# An antibody Fv against the PRC barrel domain of RimM

The starting design was an antibody Fv whose heavy and light chains both rested on the PRC barrel domain of ribosome maturation factor RimM from Brucella ovis. All structures and binding outcomes below were predicted by computer, not measured.

Target: EDEFFQTDLIGLEAVDGDGKSYGVVSAIFDFGGGDLIELSEKGKRPMLIPFTEAAVPEIDFDKGIIKVEPHAAG

Starting design: VH: EVQLVQSGAEVKKPGSSVKVSCKASGGSISNYAISWVRQAPGQGLEWMGGIALMAGIINYAQKFQGRVTITADESTSTAYMELSSLRSEDTAVYYCARKDDEPRSPTIWGQGTLVTVSS VL: NFMLTQPHSVSESPGKTVTISCTRSSGSIKYFKVYWYQQRPGSAPTTVIYRNKNRSSGVPDRFSGSIDSSSNSASLTISGLKTEDEADYYCQSADNDGKGLVFGGGTKLTVL

Here is the predicted structure of the unmutated complex.
């Protein structure tokens, strides 16, 4: 229940609390438990965010969405 | 199989620096995150810092900030850790540890490099 | 500042089952995957469990990993203990900001 494969995140749409889209999850990078999520939007440079509770407060597989706070630096 | 091969043991005087190398066989290091972990005699594992070249990230543990420098050379598939201003309590085995940038594989550990700091 | 807390030592008889705990003091363990390393005297660590529950190649299925979000902890369980399982075991996860690694203090397993 608490488990998912990180590849299950690929393709989800990243949106913030205001509904702004940051594209889709295109890749995951593993730092030994501290993952980085790559967000890709057509015509823009990819964005990397940490996979933390602060930067990714919610994952909704049923809606195909992750909620992101891309300025939540640690 | 991928292997991490580290440079040989070193004996250093207090106040000097040491640079340990970690060469990855079987590919470039651009797709890897390399961490440096040390273990003092009879003690546990302590993270020092790490580098992820594809992500453009270098992070250091606060305890070592200002004394440790981590670099990598893609052309030789080699990561380096340099620790300056050595003290006797820096005597430890220094390990490199690596992950693929895909979260599907276990951590691979180097064989360790003993650094002894003595007068 | 958070910690991964492990018992200092555990012991059990051959053929029995042991569980080694790893409790995270802050930040939700479900965001931060847990790795388990085995270290025999004089040797480098080797990975036995990665990303909570996955066994490394060559690791027997009597080794298993799990997490428990309610206690914010991970567990390494070794069933059918053998004398060759005698080693130090370390858990490892990521810092709350996701930028660094944190190791538990290690557990010495003795098989009596």
């Amino acid at each position: 229940e608490d488990e998912f494969f990180q590849t299950d995140l690929i393709g989800l749409e990243a949106v913030d609390g205001d509904g702004k889209s940051y594209g889709v999850v295109s890749a995951i990078f593993d730092f030994g438990g501290g993952d980085l999520i790559e967000l890709s939007e057509k015509g823009k440079r990819p964005m990397l965010i940490p996979f933390t509770e602060a930067a990714v407060p919610e994952i909704d597989f049923d809606k195909g969405i992750i909620k992101v706070e891309p300025h939540a630096a640690g | 199989e991928v292997q991490l091969v580290q440079s040989g043991a070193e004996v250093k005087k207090p106040g000097s620096s040491v640079k340990v190398s970690c060469k990855a066989s079987g590919g470039s290091i651009s797709n890897y995150a390399i961490s440096w972990v040390r273990q003092a005699p009879g003690q546990g594992l302590e993270w020092m810092g790490g580098i992820a070249l594809m992500a453009g990230i270098i992070n250091y543990a606060q305890k070592f900030q200002g004394r440790v420098t981590i670099t990598a050379d893609e052309s030789t598939s080699t990561a380096y850790m340099e620790l300056s201003s050595l003290r006797s309590e820096d005597t430890a085995v220094y390990y490199c540890a690596r992950k693929d940038d895909e979260p599907r594989s276990p951590t691979i550990w180097g064989q360790g490099t003993l650094v002894t700091v003595s007068s | 500042n958070f910690m991964l807390t492990q018992p200092h030592s555990v012991s059990e008889s051959p053929g029995k089952t042991v569980t080694i705990s790893c409790t995270r003091s802050s930040g939700s363990i479900k965001y931060f995957k847990v790795y388990w390393y085995q270290q025999r005297p004089g040797s480098a660590p080797t990975t036995v469990i990665y990303r909570n529950k996955n066994r490394s190649s060559g690791v027997p299925d009597r080794f298993s990993g799990s997490i428990d979000s309610s206690s914010n902890s991970a567990s390494l369980t070794i069933s059918g203990l053998k004398t060759e399982d005698e080693a130090d075991y370390y858990c490892q996860s990521a810092d709350n900001d996701g930028k660094g690694l944190v190791f538990g203090g290690g557990t010495k397993l003795t098989v009596l």

Numbering runs sequentially along each chain. H: and L: mark the binder's heavy and light chains, and target residues have no prefix.

The heavy loops gathered around F29 and F31, with H:A33, H:A52 and H:I57 all against F31. CDR-L1 lay along F51, T52 and E53, while L:R51 formed salt bridges with D30 and D35. Each variant was compared with the baseline, the best design up to that point, and replacements were kept only where stated.

## The light-chain loops

L:Y31H replaced a CDR-L1 tyrosine that lay against F51, T52 and E53 and hydrogen-bonded to the V56 backbone. Predicted affinity fell. The variant could not be docked reliably; the smaller histidine probably could not supply both the packing and the reach to V56.

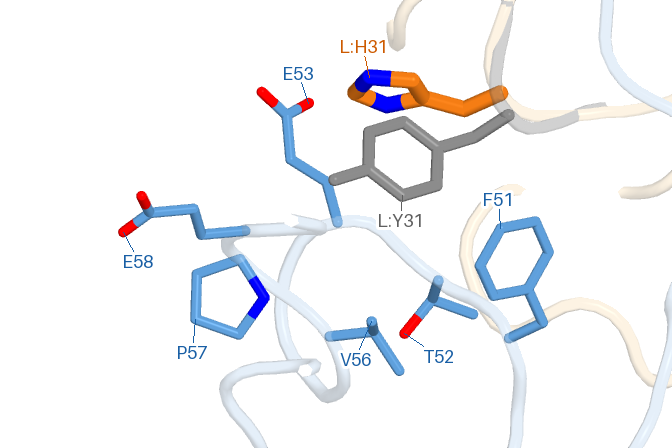
L:Y31H laid onto the baseline pose, with the old side chain gray, the new one orange, and target residues including F51, T52, E53 and V56 blue. Here and below, any dashes link polar atoms that lie close in one sampled model; only those that persist from model to model count as bonds in the text.

L:K99E reversed the charge of a CDR-L3 residue with no lasting target contact. Computed binding stayed about level. The glutamate only grazed G33, suggesting that charge mattered little there.

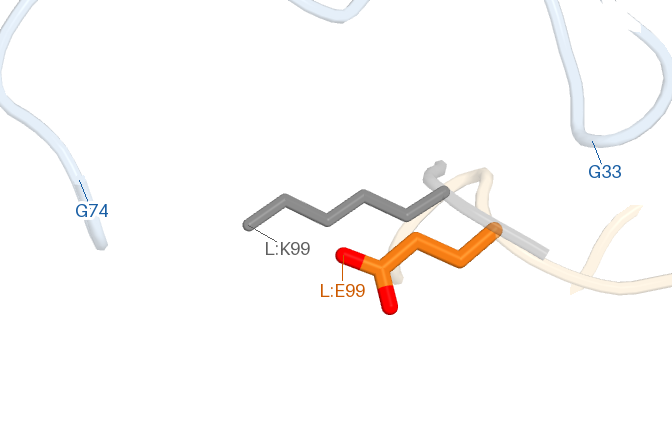
L:K99E with target residues G33 and G74.

L:Y35L removed a CDR-L1 tyrosine that hydrogen-bonded to D30. The modelled interaction got weaker. No dependable pose emerged, leaving open whether the missing bond or leucine's branched shape was responsible.

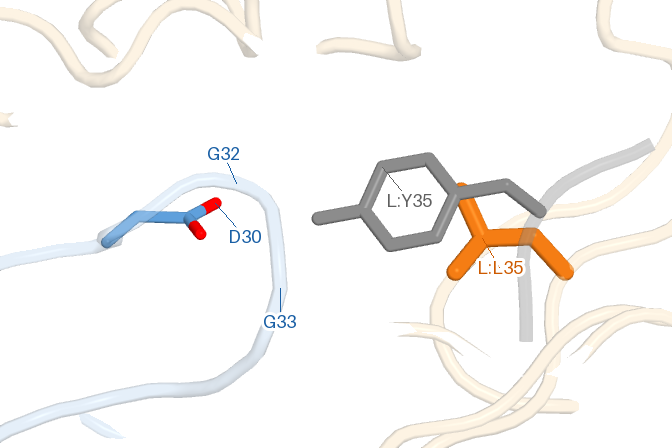
L:Y35L with D30, G32 and G33.

L:Q92Y changed a CDR-L3 glutamine that did not consistently touch the target. Computed binding went down, and the placement of the Fv became uncertain. The bulky ring may have disturbed neighbouring loops, although no contacts showed this.

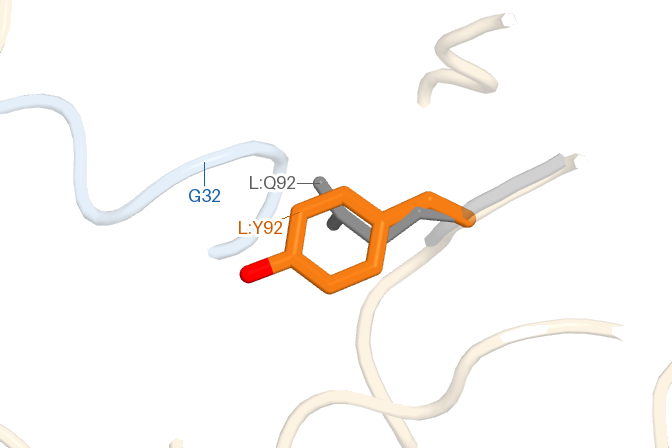
L:Q92Y laid onto the baseline pose, with G32.

L:F32Y added a hydroxyl to a CDR-L1 ring resting on T52. Predicted affinity rose, and this variant became the baseline. The tyrosine kept that contact and hydrogen-bonded to the E53 backbone, which apparently outweighed the loss of D30 contacts from H:K99, L:Y35 and L:R51.

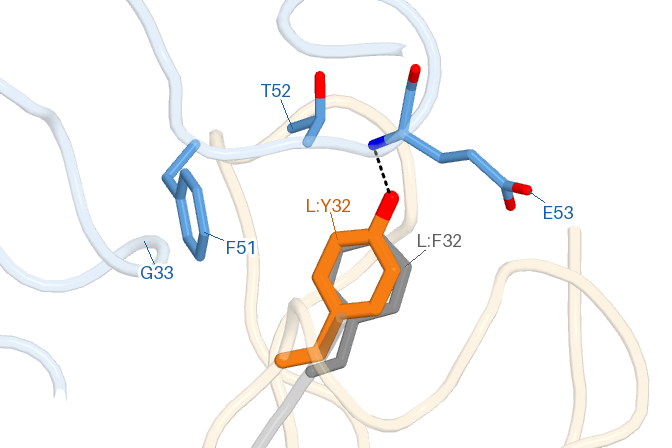
L:F32Y with G33, F51, T52 and E53.

## The F29–F31 patch and the target's N-terminus

H:A55F enlarged a CDR-H2 alanine that touched F31. The modelled interaction got stronger, and the replacement was kept. The new ring reached F29, F31, L36 and L48, probably covering hydrophobic surface beyond a methyl group's reach. L:Y35 and L:R51 also regained their bonds to D30.

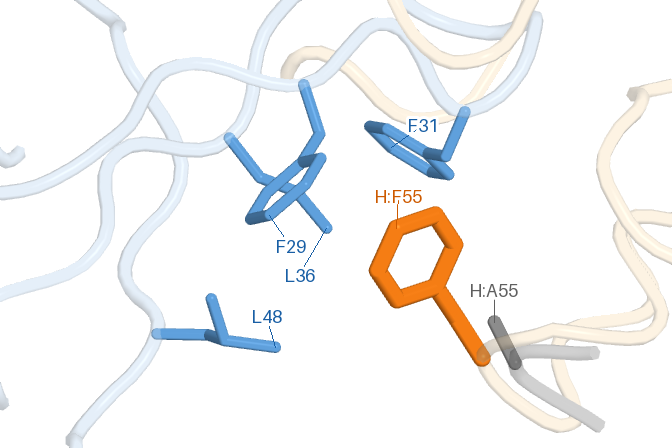
H:A55F with F29, F31, L36 and L48.

L:K30R exchanged a CDR-L1 lysine that had no stable partner on the target. Predicted affinity hardly moved. Arginine preserved the charge and only brushed D2, apparently adding little.

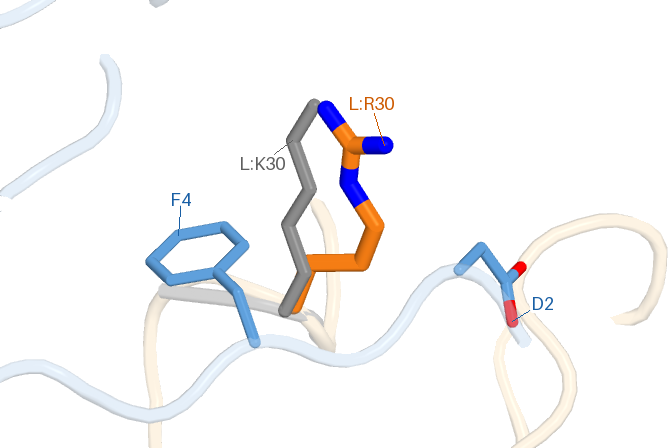
L:K30R with D2 and F4.

The next variant combined L:Y31H, L:K53H and L:G98L. L:Y31 then touched F51, T52, E53, V56 and I59 and bonded to the V56 backbone; L:K53 in CDR-L2 grazed E1, and L:G98 in CDR-L3 skimmed F31, G33, G34 and T52. Computed binding went down sharply, and no reliable pose remained. Losing the tyrosine probably contributed, given its earlier result alone, but the other replacements were not isolated.

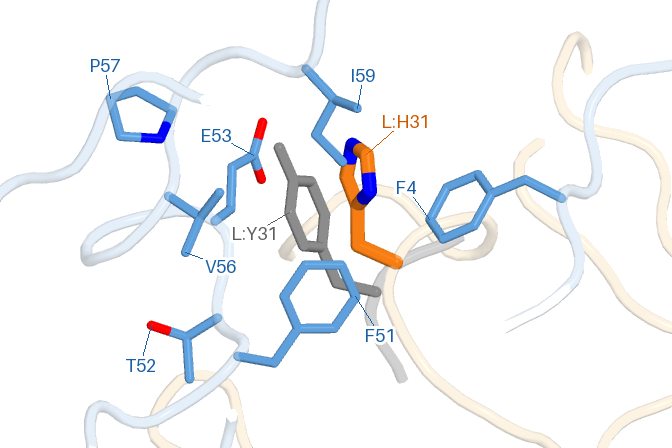
L:Y31H laid onto the baseline pose, with target residues including F4, F51, V56 and I59.

H:D101V and H:R104N in CDR-H3 came together with L:K53R. H:D101 had shared a backbone hydrogen bond with D30, H:R104 had no persistent contact, and L:K53 grazed E1. Predicted affinity rose greatly, and all three were carried forward. H:V101 kept the backbone bond and met F29 and F31, L:R53 formed a salt bridge with E3, and H:N104 still had no steady partner. H:K99 also gained a salt bridge with D30. Removing a negative charge beside D30 and pairing with E3 were both plausible causes, but their shares could not be separated.

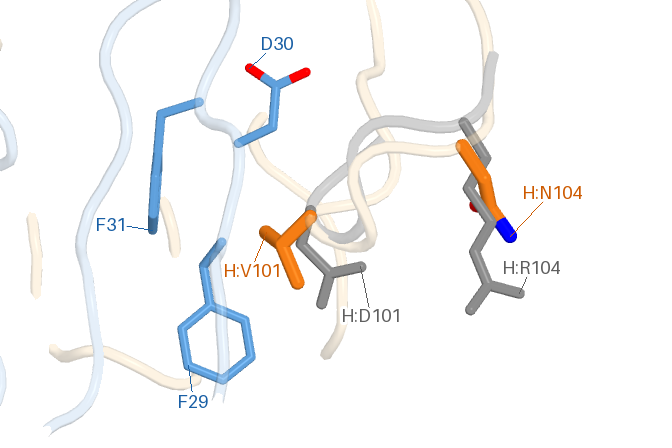
H:D101V and H:R104N with F29, D30 and F31.

H:V101L lengthened the valine that sat against F29 and F31 and bonded to the D30 backbone. Computed binding was essentially unchanged. Leucine made the same contacts, suggesting room for either aliphatic side chain.

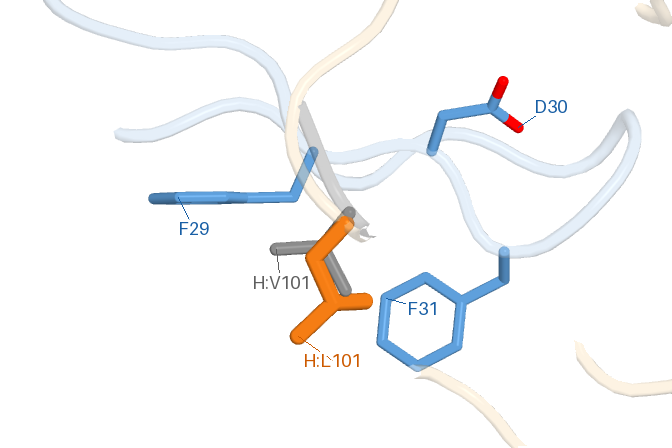
H:V101L with F29, D30 and F31.

L:N52P replaced a CDR-L2 asparagine that touched E3 and hydrogen-bonded to it. The modelled interaction got much weaker. Proline still touched E3 but lost the bond, and the pose shifted: H:K99 lost its salt bridge with D30, and H:V101 left F29 and F31. Proline's rigid backbone may have distorted the loop and spread the disturbance.

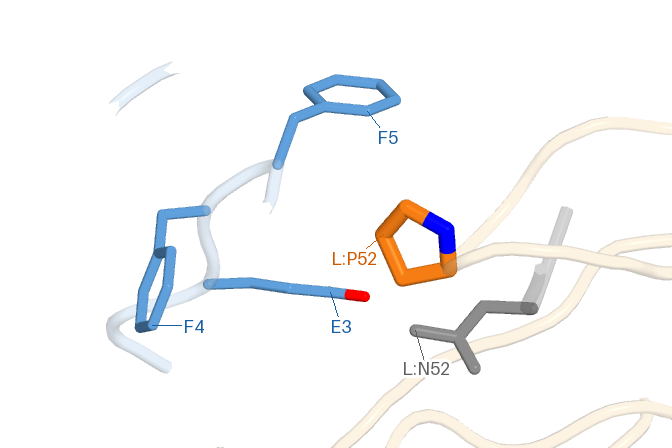
L:N52P with E3, F4 and F5.

H:A52S, H:V101L and L:K30R were tried together. H:A52 in CDR-H2 contacted F31, H:V101 contacted F29, D30 and F31, and L:K30 by then lay against D2 and F4. The combination was expected neither to help nor to hurt. Each new residue retained those partners, probably because the changes were conservative.

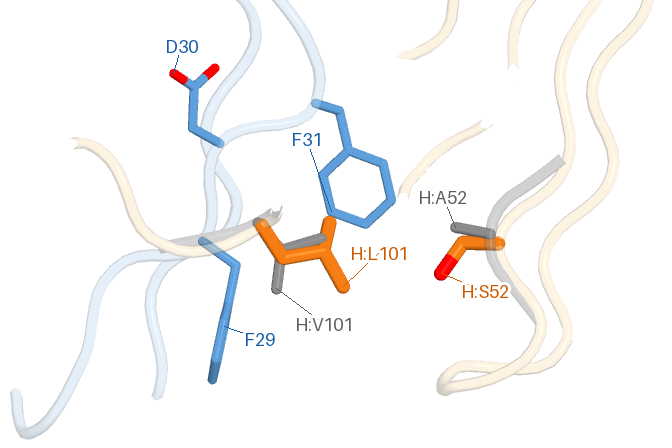
H:V101L and H:A52S with F29, D30 and F31.

## Around D30 and the neighbouring loops

L:K33I replaced a CDR-L1 lysine that hydrogen-bonded to the F4 backbone and, through its own backbone, to that of G33. This replacement was expected to hurt binding. Isoleucine kept the G33 bond and leaned on Q6 and G33, but nonpolar packing apparently did not make up for the lost bond to F4.

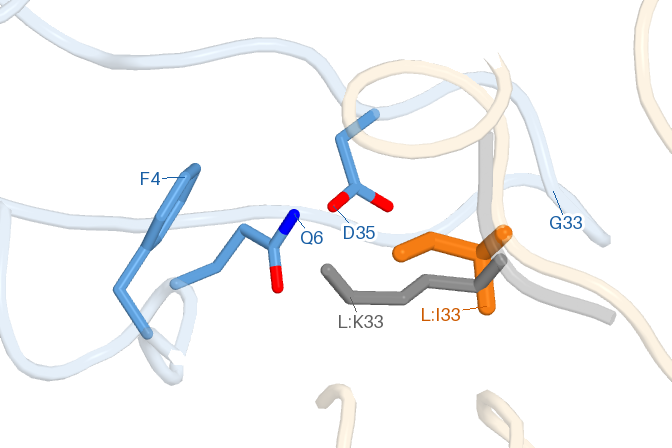
L:K33I with F4, Q6, G33 and D35.

L:Y35A truncated the tyrosine that bonded to D30 and rested on G32. Predicted affinity held about steady. Alanine made no lasting contact, implying that this baseline could do without both ring and hydroxyl.

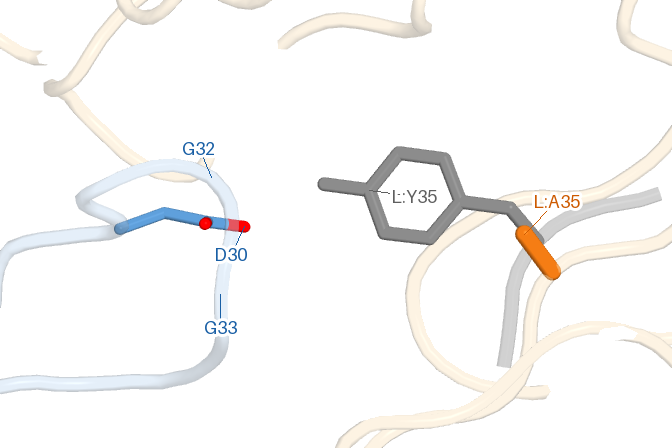
L:Y35A with D30, G32 and G33.

L:Y35Q put a flexible amide in place of the same tyrosine beside D30 and G32. The modelled interaction remained about as strong. Glutamine merely brushed G32, again suggesting that the D30 bond contributed little.

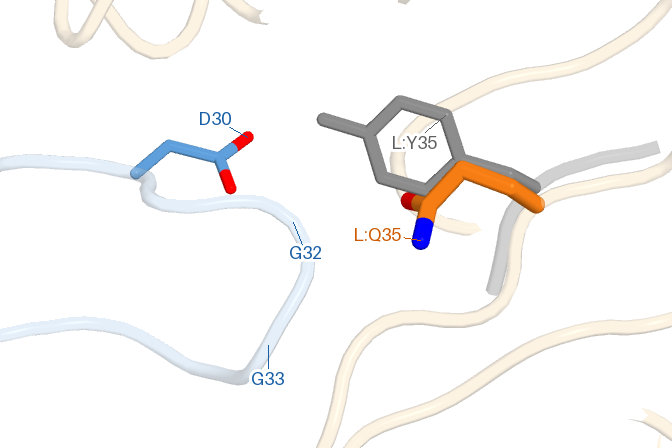
L:Y35Q with D30, G32 and G33.

Another variant joined H:D100N and H:V101I in CDR-H3 with L:R51N in CDR-L2. H:D100 grazed D30, H:V101 touched F29, D30 and F31, and L:R51 formed salt bridges with D30 and D35. Computed binding changed little. H:N100 still grazed D30, H:I101 kept only the backbone bond, and L:N51 lost both bridges, just reaching F5 and Q6. A new salt bridge from L:K33 to D30 may have compensated, though opposing effects could not be untangled.

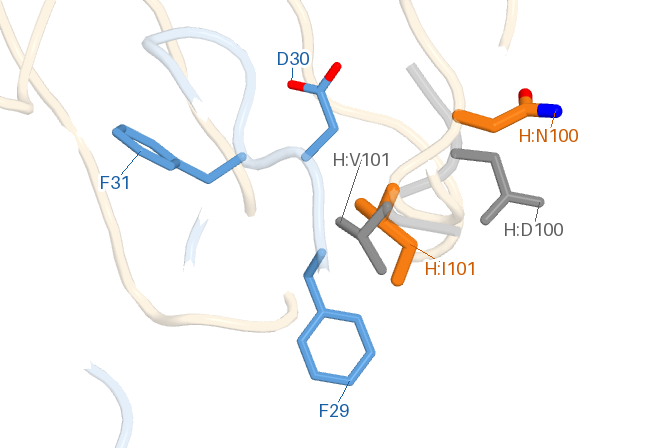
H:V101I and H:D100N with F29, D30 and F31.

L:Y35N substituted a shorter amide for the tyrosine contacting D30 and G32. Predicted affinity was about the same. Asparagine only skimmed G32 and G33. Since alanine and both amides were tolerated, the earlier leucine result probably reflected that side chain's shape or the different baseline.

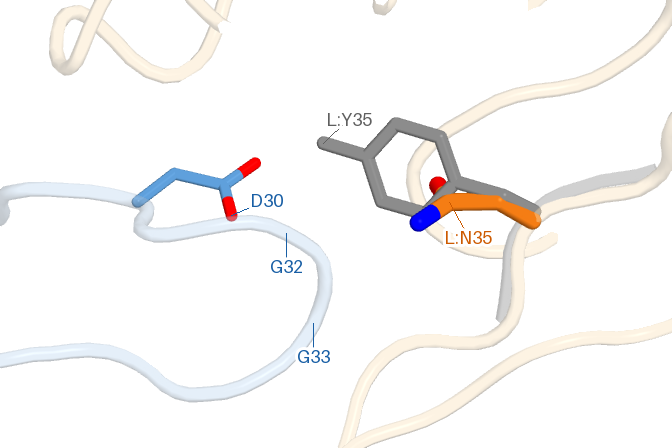
L:Y35N with D30, G32 and G33.

L:N96D placed a negative charge at a CDR-L3 position in faint contact with T52. Computed binding went up, and the replacement was kept. Aspartate touched T52 just as faintly, so its own contacts did not explain the gain. Elsewhere, H:F55 regained L36, H:P103 met F29 and L:K30 bonded to the E1 backbone, while H:K99 lost its salt bridge and H:V101 its packing against F29 and F31.

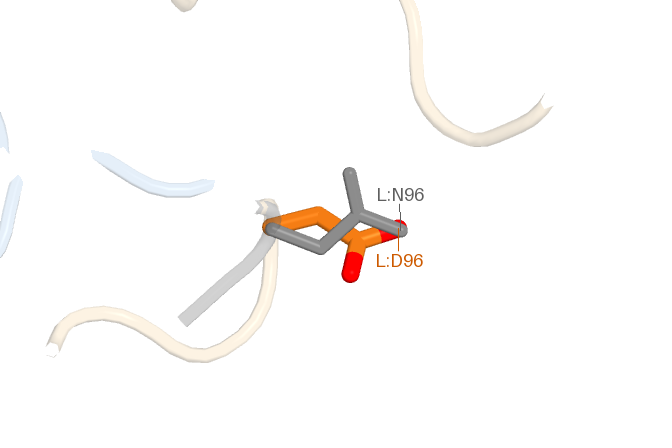
L:N96D, with no target residue close enough to be drawn.

## The whole interface

The best design overall carried H:A55F, H:D101V, H:R104N, L:F32Y, L:K53R and L:N96D. Its predicted affinity was far above that of the starting design, and its interface was modelled with confidence.

Final design: VH: EVQLVQSGAEVKKPGSSVKVSCKASGGSISNYAISWVRQAPGQGLEWMGGIALMFGIINYAQKFQGRVTITADESTSTAYMELSSLRSEDTAVYYCARKDVEPNSPTIWGQGTLVTVSS VL: NFMLTQPHSVSESPGKTVTISCTRSSGSIKYYKVYWYQQRPGSAPTTVIYRNRNRSSGVPDRFSGSIDSSSNSASLTISGLKTEDEADYYCQSADDDGKGLVFGGGTKLTVL

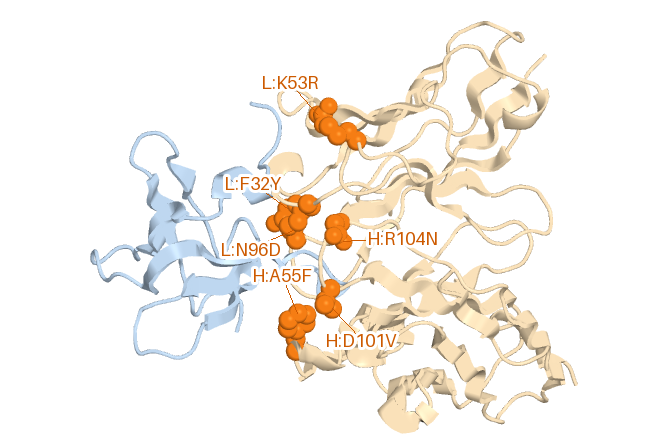
The final complex, with the target pale blue, the binder pale orange and the side chains that differ from the start as orange spheres.

The predictions favored aromatic residues on two target surfaces. Phenylalanine at H:55 covered the hydrophobic patch of F29, F31, L36 and L48, while tyrosines at L:31 and L:32 combined packing around T52 with hydrogen bonds to the V56 and E53 backbones. Along the acidic N-terminus, they favored polar partners: lysine at L:33 for the F4 backbone and asparagine at L:52 for E3.

Valine at H:101 and arginine at L:53 were favored as part of a group with H:N104, and leucine served about equally at H:101. Aspartate was preferred at L:96 without a clear structural reason. L:30 and L:99 tolerated the replacements tried, as did L:35 with alanine or an amide in a later baseline. The predictions argued against histidine at L:31, isoleucine at L:33 and proline at L:52, and, at least in the starting design, leucine at L:35 and tyrosine at L:92.